Designing a nanobody against a Selenomonas DUF1659 protein

Target, a DUF1659 domain-containing protein from Selenomonas (possibly one domain of it): MAKKSEQATKLVLKVVTGQKADGTLSTAQRAFAGMNPALADEDILSIGTKLGALQRYEIAAVGRTDSAQIVAE

Starting binder, a 122-residue nanobody: QVQLQESGGGLVQAGGSLRLSCAAAGRISSVFSEGWFRQAPGKEREFVGTMNFFNGSTYYADSVKGRFIISRDNAKNTVYLQMNSLKPEDTAVYYCAAEDLYNDRDGSFDYWGQGTQVTVSS

In silico complex, binder last:
């Protein structure tokens, strides 16, 4: 049997910061480490949306990164 | 590691309509935005429009506003460019391109298709 060990989760927030001269959008990324790995994707979305509401830029994306070592149980 | 494939290009008379498709494959869960660009012979590639997937927001170059519409079929991972009221100056190779959520570069398009030719005859 196998299980995860040393789980780490980051919330990734990308926002639209403006528009470039060529018409394309400029964006910025913010990463929030130390998120509870057991959070459901719905919770990540809610947290990311609320973090986005604390600043003026439009949210372009909310994501998560998860890492773990896989070990024998 | 995202592959983009355009289709739907061709020859159309001025005033006509054409719909381009961009199918995405590979590690597509990292893609948060898709854009369309075009390049006419002897000219630099220019921005046409983009869609952010989070809320469906679309942004267009002034030259195509009101004529071109970007839409997405999430189930098929396919983005469309509906081109209406086509003009000879819309003649170009059209490229789809996608932005990766997990790079931290400012607004860069990480993945590009091979392009599809659109020719508008007068």
């Amino acid at each position: 049997m196998a299980k995860k060990s040393e789980q780490a989760t980051k919330l990734v927030l990308k926002v639209v910061t403006g528009q470039k001269a060529d018409g394309t959008l400029s964006t910025a990324q913010r990463a929030f480490a130390g998120m509870n790995p057991a959070l459901a994707d719905e919770d990540i979305l809610s947290i990311g949306t609320k973090l986005g509401a604390l600043q003026r830029y439009e949210i372009a994306a909310v994501g998560r990164t998860d890492s773990a070592q896989i070990v024998a149980e | 590691q995202v592959q983009l494939q355009e289709s739907g290009g061709g020859l159309v008379q001025a005033g006509g309509s054409l719909r381009l498709s961009c199918a995405a494959a590979g590690r597509i869960s990292s893609v948060f935005s898709e854009g369309w660009f075009r390049q006419a012979p002897g000219k630099e590639r220019e921005f046409v429009g983009t869609m952010n997937f989070f809320n469906g927001s679309t942004y267009y170059a002034d030259s195509v506003k009101g004529r071109f519409i970007i839409s997405r079929d999430n189930a098929k991972n396919t983005v469309y460019l509906q081109m209406n009221s086509l003009k000879p100056e819309d003649t170009a190779v059209y490229y789809c391109a996608a932005e990766d959520l997990y790079n931290d570069r400012d607004g860069s398009f990480d993945y590009w298709g091979q392009g599809t030719q659109v020719t508008v005859s007068s």

The site lies mostly on the target's strands, taking in V12, K14, V16, the stretch from K20 to Q29, and A60 to T65. It also includes loop residues E58 and I59 and helix residues L45 and T49. Numbering is sequential along each chain and follows no antibody scheme. All structures and binding effects here are predicted by computation, and none has been measured. Each trial is compared with the baseline, the best design up to that point.

1. Do F54E and G107F together affect how the binder binds the target? Result: They seem to; predicted binding weakens sharply. In the baseline, F54 of CDR2 rests against a nonpolar patch formed by the target's L45, I59, A60, A61 and V62, while the backbone of G107 in CDR3 hydrogen-bonds to target T27. The variant cannot be placed reliably on the target. A charge on that patch could be costly, as could a ring where glycine had no side chain. Both changes are dropped.

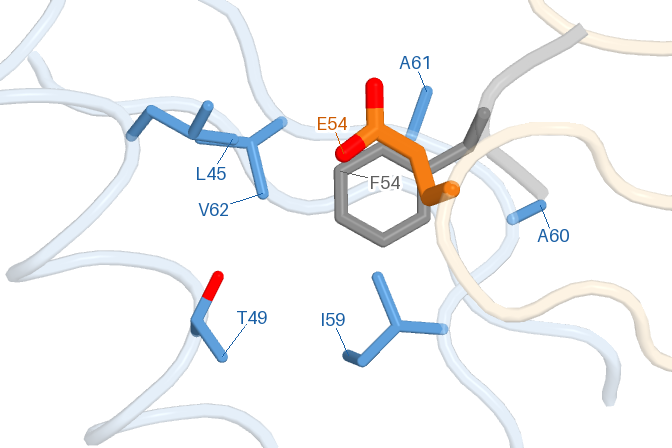
F54E beside target L45, T49 and I59 to V62, with the old side chain gray, the new one orange and target residues blue. Throughout, dashed lines are the polar contacts of just the one model drawn; the text goes by what most predictions agree on, which may be fewer bonds.

2. Does the variant with L101A and G107K bind more tightly than the baseline? Result: No; predicted binding is much weaker. L101, in CDR3, lies against the target's V12, K14 and A61 and makes a backbone hydrogen bond to K14. Alanine removes most of that nonpolar side chain, and lysine adds length and charge at G107's contact with target T27. No dependable complex emerges, and either change could be responsible. Neither is kept.

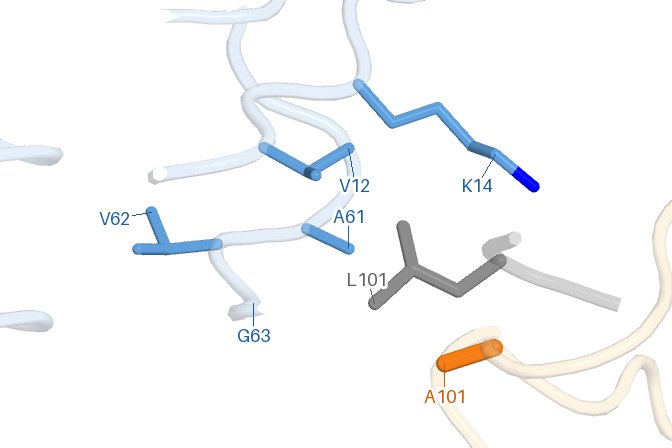
L101A with target V12, K14, A61, V62 and G63.

3. Does F54L make this a better binder? Result: No, it is predicted to be about the same. Leucine touches the target's I59 and A60 but loses L45, A61 and V62. CDR3 also adjusts: the backbones of L101 and Y102 bond to target Q29, while L101 loses its bond to target K14 and Y102 its packing against target R64. A smaller nonpolar side chain seems acceptable here, but with no gain, F54 stays.

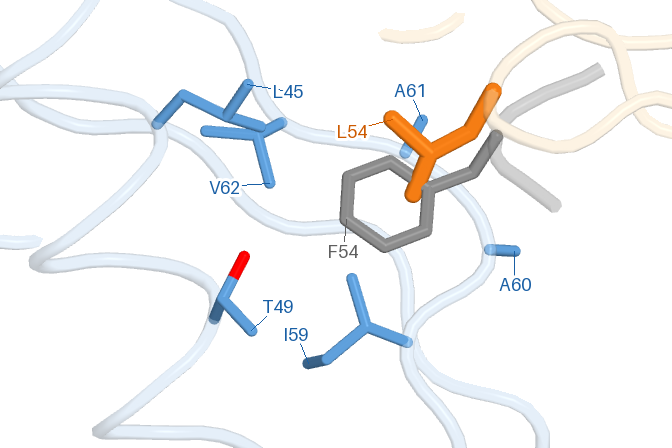
F54L with target L45, T49 and I59 to V62.

4. Does D106L help or hurt? Result: It hurts predicted binding badly. D106, in CDR3, sits against the target's S26, bonds through its own backbone to K20, and hydrogen-bonds to the backbone of T27. With leucine, the model finds no convincing way to dock the binder. Leucine's side chain cannot form hydrogen bonds, so the likely cost is a lost polar anchor at the target's backbone. D106 stays.

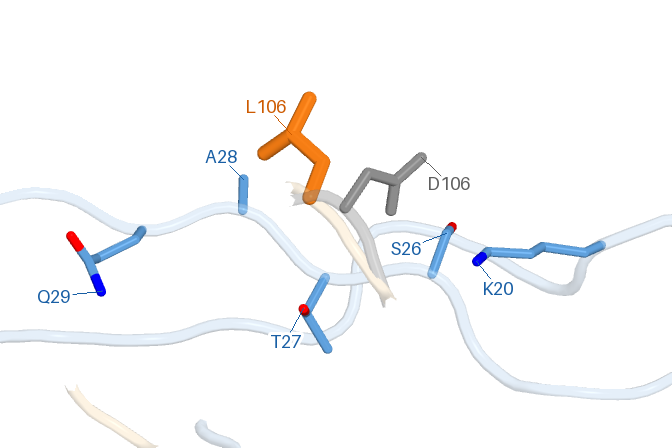
D106L with target K20, S26, T27, A28 and Q29.

5. What do F54W and G107M do to binding? Result: They greatly weaken it in the prediction, leaving the binding position uncertain. Tryptophan is largely nonpolar but may be too big for F54's place by target L45 and I59 to V62. Methionine may crowd G107's backbone bond to target T27. Every replacement of G107 so far fares poorly, which casts suspicion on that position, but each comes with a second change. Both changes are discarded.

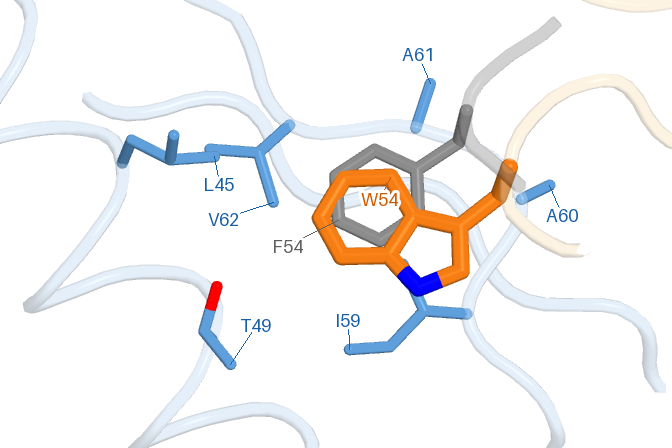
F54W with target L45, T49 and I59 to V62.

6. If we make F32Y, do we lose affinity? Result: No, we are predicted to gain it. Before and after, this CDR1 ring lies against the target's K14, A60 and A61. Tyrosine adds a hydroxyl, but it forms no new hydrogen bond to the target, and binder L101 loses its backbone bond to K14. The contacts do not explain the gain. F32Y joins the baseline.

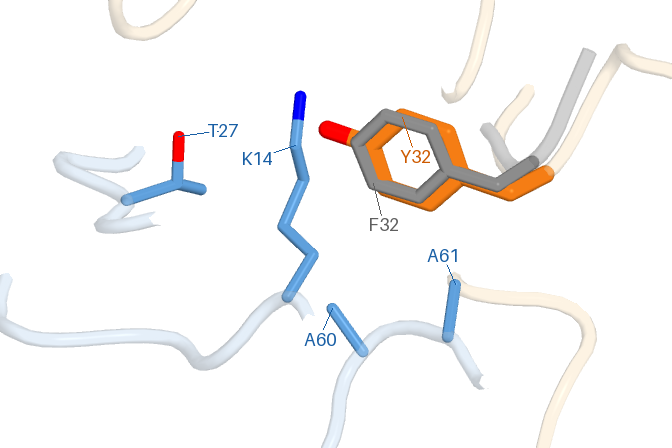
F32Y with target K14, T27, A60 and A61.

7. Does Y32K affect how the binder binds the target? Result: It seems to; predicted binding drops steeply, and no trustworthy complex is found. The change removes the ring that covers the target's K14, A60 and A61 and brings a positive charge near K14. Lost packing and repulsion probably both contribute. Y32 stays.

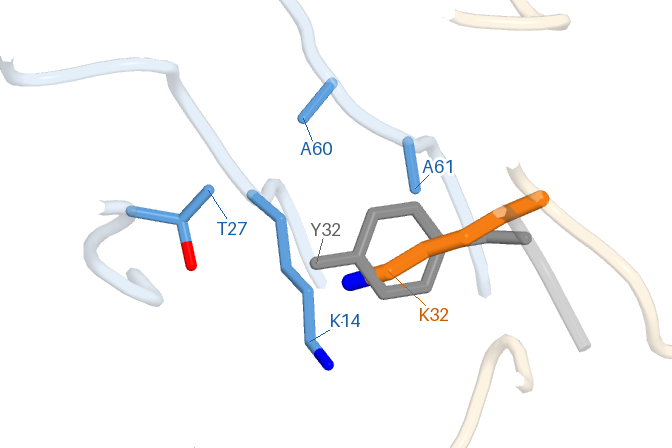
Y32K with target K14, T27, A60 and A61.

8. Does the variant with N52L and D106N bind more tightly than the baseline? Result: Yes, it is predicted to. N52, in CDR2, only grazes the target's V16, L25 and A60, whereas leucine settles against L25 and A60, a sensible match for these nonpolar residues. At binder position 106, asparagine keeps the hydrogen bond to target T27's backbone, gives up one to its side chain, and restores the backbone bond to target K20. Either change may supply the gain, and both are carried forward.

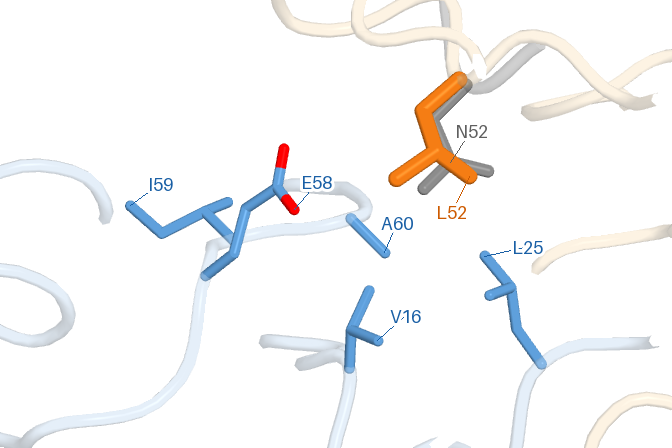
N52L with target V16, L25, E58, I59 and A60.

9. Does Y32E make this a better binder? Result: No, a worse one by prediction. Glutamate forms a salt bridge with the target's K14 and still touches A61, but loses A60. Binder E99 also pairs with K14, and the backbones of D100 and L101 bond to it, yet L101's side chain loses its packing against target V12 and K14. The new polar contacts apparently fail to repay the lost nonpolar ones. Y32 is retained.

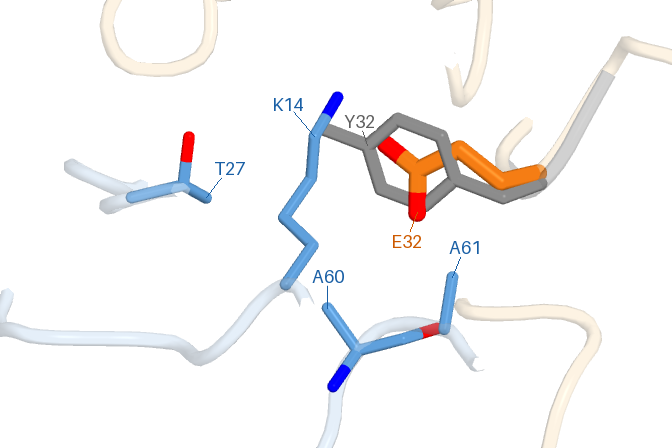
Y32E with target K14, T27, A60 and A61.

10. Do L101Y and D104T help or hurt? Result: They hurt predicted binding. Y101 hydrogen-bonds to the backbones of target V12 and G63, bonds through its own backbone to K14, and lies against K14, A61 and G63. However, it gives up leucine's packing with V12, and its neighbor Y102 loses its hold on target R64 and T65. Also in CDR3, T104 lacks even D104's faint contact with target Q29. The larger ring may displace Y102, though the changes are not tested separately. Neither is kept.

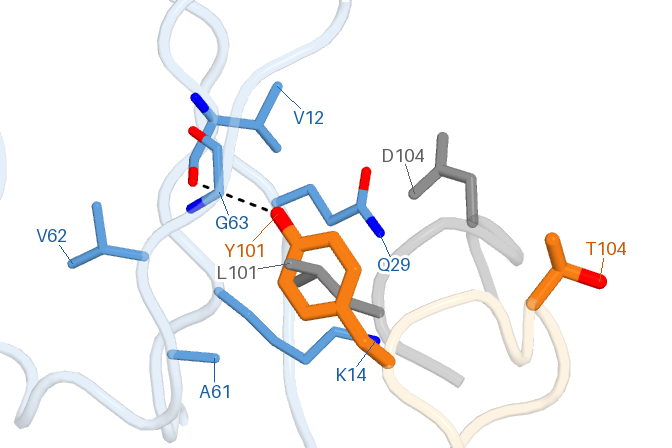
L101Y and D104T with target V12, K14, Q29, A61, V62 and G63.

11. What do Y32R and N103Y do to binding? Result: They are predicted to weaken it greatly. Arginine still reaches the target's K14, A60 and A61, but puts its positive charge close to K14's. In CDR3, Y103 makes a backbone bond to K14, where N103 only brushed K14 and Q29. Binder E99 and L101 gain polar contacts with K14, and D104 meets target Q29, but L101 again loses its packing against V12 and K14. Repulsion would fit the Y32K result, although N103Y may share the blame. Both are dropped.

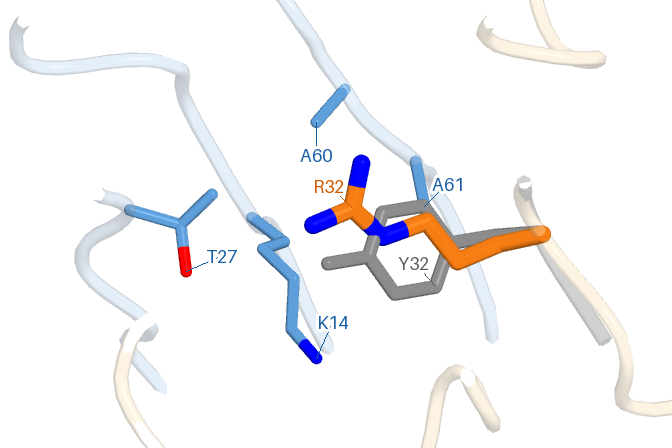
Y32R with target K14, T27, A60 and A61.

12. If we make Y59F, do we lose affinity? Result: No, predicted affinity is about the same. Y59, in CDR2, leans on the target's L25 and hydrogen-bonds to E58. Phenylalanine keeps the ring contact and loses the bond. The hydroxyl seems dispensable, perhaps because binder N55 and S57 also bond to E58. The baseline keeps Y59.

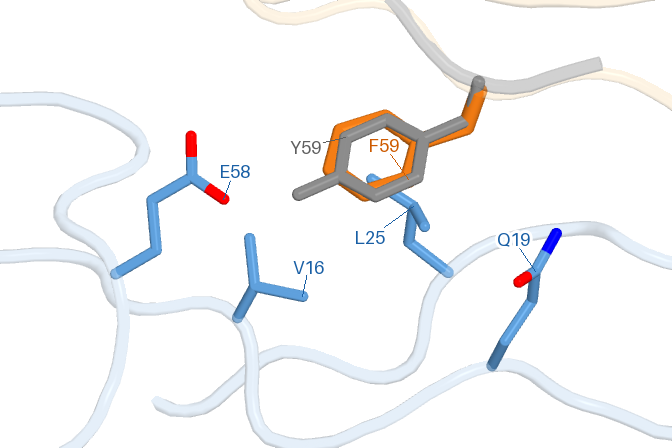
Y59F with target V16, Q19, L25 and E58.

13. Does D104R affect how the binder binds the target? Result: It doesn't appear to; predicted binding holds steady. D104 only skims the target's Q29, and arginine makes no lasting contact with the target. Tolerating a reversed charge suggests that this side chain lies outside the working interface. D104 stays.

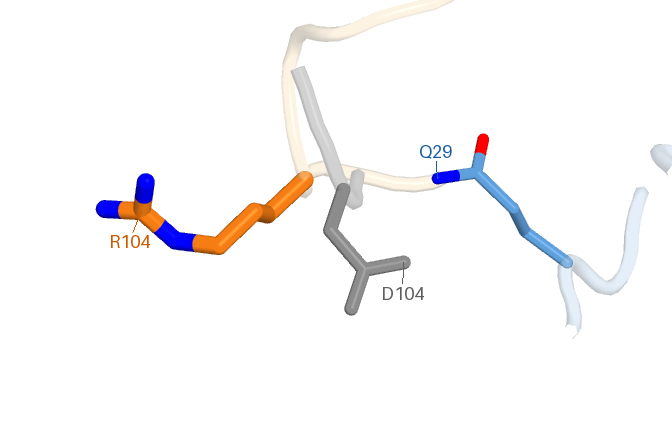
D104R with target Q29.

14. Does the variant with L52F and S57Y bind more tightly than the baseline? Result: No; binding is predicted to be far weaker. F52 adds the target's V16 to leucine's contacts with L25 and A60. Y57, also in CDR2, rests against target E58 in place of serine's hydrogen bond. Binder T50 loses contact with target L25, while N103 gains a backbone bond to target K14. The added bulk may crowd CDR2, and the lost bond to E58 may add to the cost. Neither change is kept.

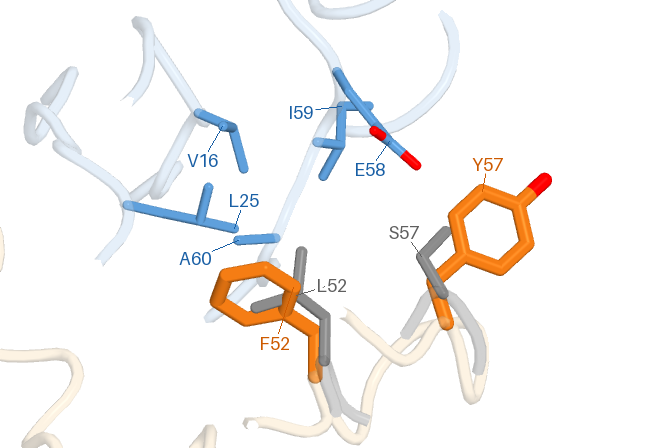
L52F and S57Y with target V16, L25, E58, I59 and A60.

15. Does N103D make this a better binder? Result: No, it is predicted to be about the same. N103 has only glancing contact with the target's K14 and Q29, and aspartate has no consistent partner. A negative charge might be expected to attract K14, but no salt bridge forms. N103 stays.

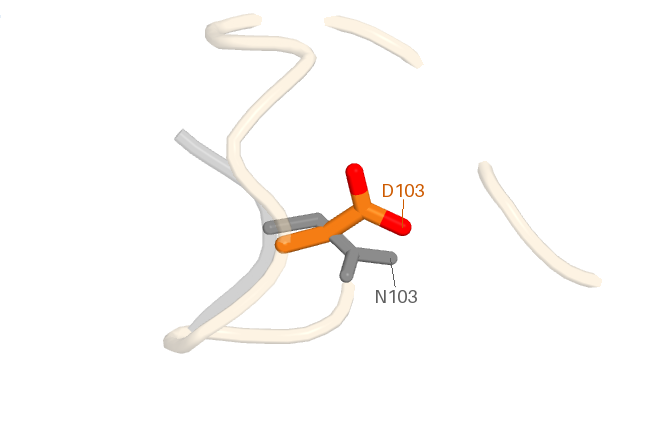
N103D, with no target residue close enough to be drawn.

16. Does D104E help or hurt? Result: Neither, according to the prediction. Glutamate keeps the charge and extends the reach, yet it loses the marginal contact with target Q29 and finds nothing in its place. As with D104R, the side chain seems to matter little. The baseline is unchanged.

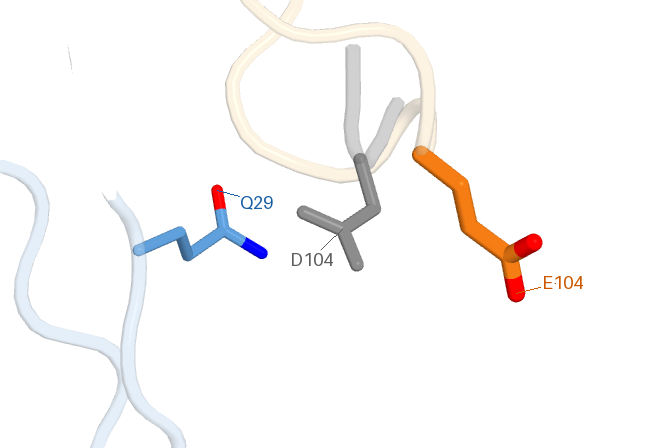
D104E with target Q29.

17. What do L52P and F54D do to binding? Result: They weaken predicted binding severely. Proline keeps leucine's contact with the target's L25 but loses A60. Aspartate gives up F54's contacts with target L45, I59, A61 and V62 and scarcely reaches A60, while binder S57 loses its bond to target E58. A short, charged side chain probably suits this patch poorly, and proline may distort CDR2. Their shares cannot be separated, and both are discarded.

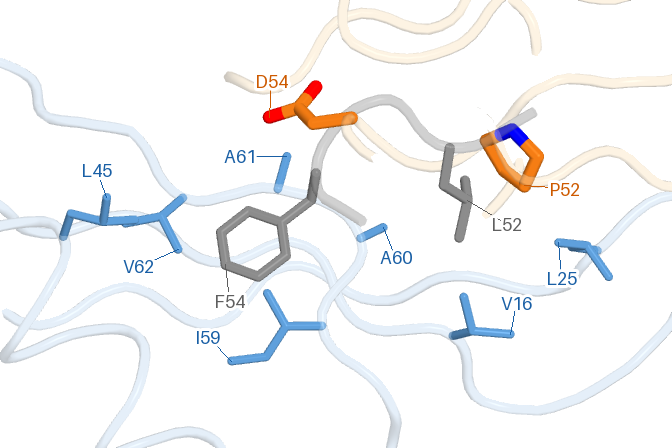
F54D and L52P with target V16, L25, L45 and I59 to V62.

The best design overall comes from trial 8 and carries F32Y, N52L and D106N. It is predicted to bind far better than the starting nanobody, with moderate confidence in the modelled interface.

Final binder: QVQLQESGGGLVQAGGSLRLSCAAAGRISSVYSEGWFRQAPGKEREFVGTMLFFNGSTYYADSVKGRFIISRDNAKNTVYLQMNSLKPEDTAVYYCAAEDLYNDRNGSFDYWGQGTQVTVSS

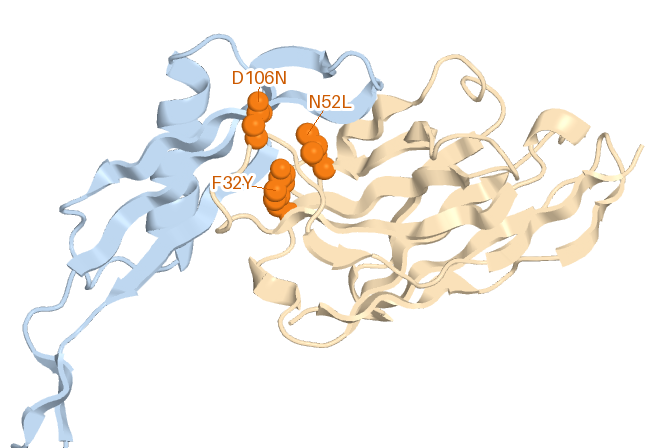
The whole final complex, with the target pale blue, the binder pale orange and the side chains that differ from the start as orange spheres.

Against this target, the predictions favor nonpolar side chains of fitting size, supported by hydrogen bonds to the target's backbone. Binder position 32 wants an aromatic ring, preferably tyrosine, over target K14, A60 and A61. Position 54 takes phenylalanine or leucine on the patch around target I59, and the best design has leucine at 52 against target L25 and A60. In CDR3, L101 covers target V12, K14 and A61, beside Y102 on target V12, R64 and T65. Position 106 favors a small polar side chain, such as asparagine or aspartate, that can bond to the backbone of target T27.

Binder N55 and S57 supply hydrogen bonds to target E58, while position 59 accepts tyrosine or phenylalanine against target L25. Framework residues F37 and F47 meet target T24, and T50 meets target L25, though none of these is varied. Charge changes at binder positions 103 and 104 make little predicted difference.

The predictions argue against either charge at position 32, even one that forms a salt bridge, and against leucine at 106. With less certainty, because these changes come in pairs, they also discourage acids or tryptophan at 54, proline at 52, large rings at 52 and 57, and replacing L101 or G107.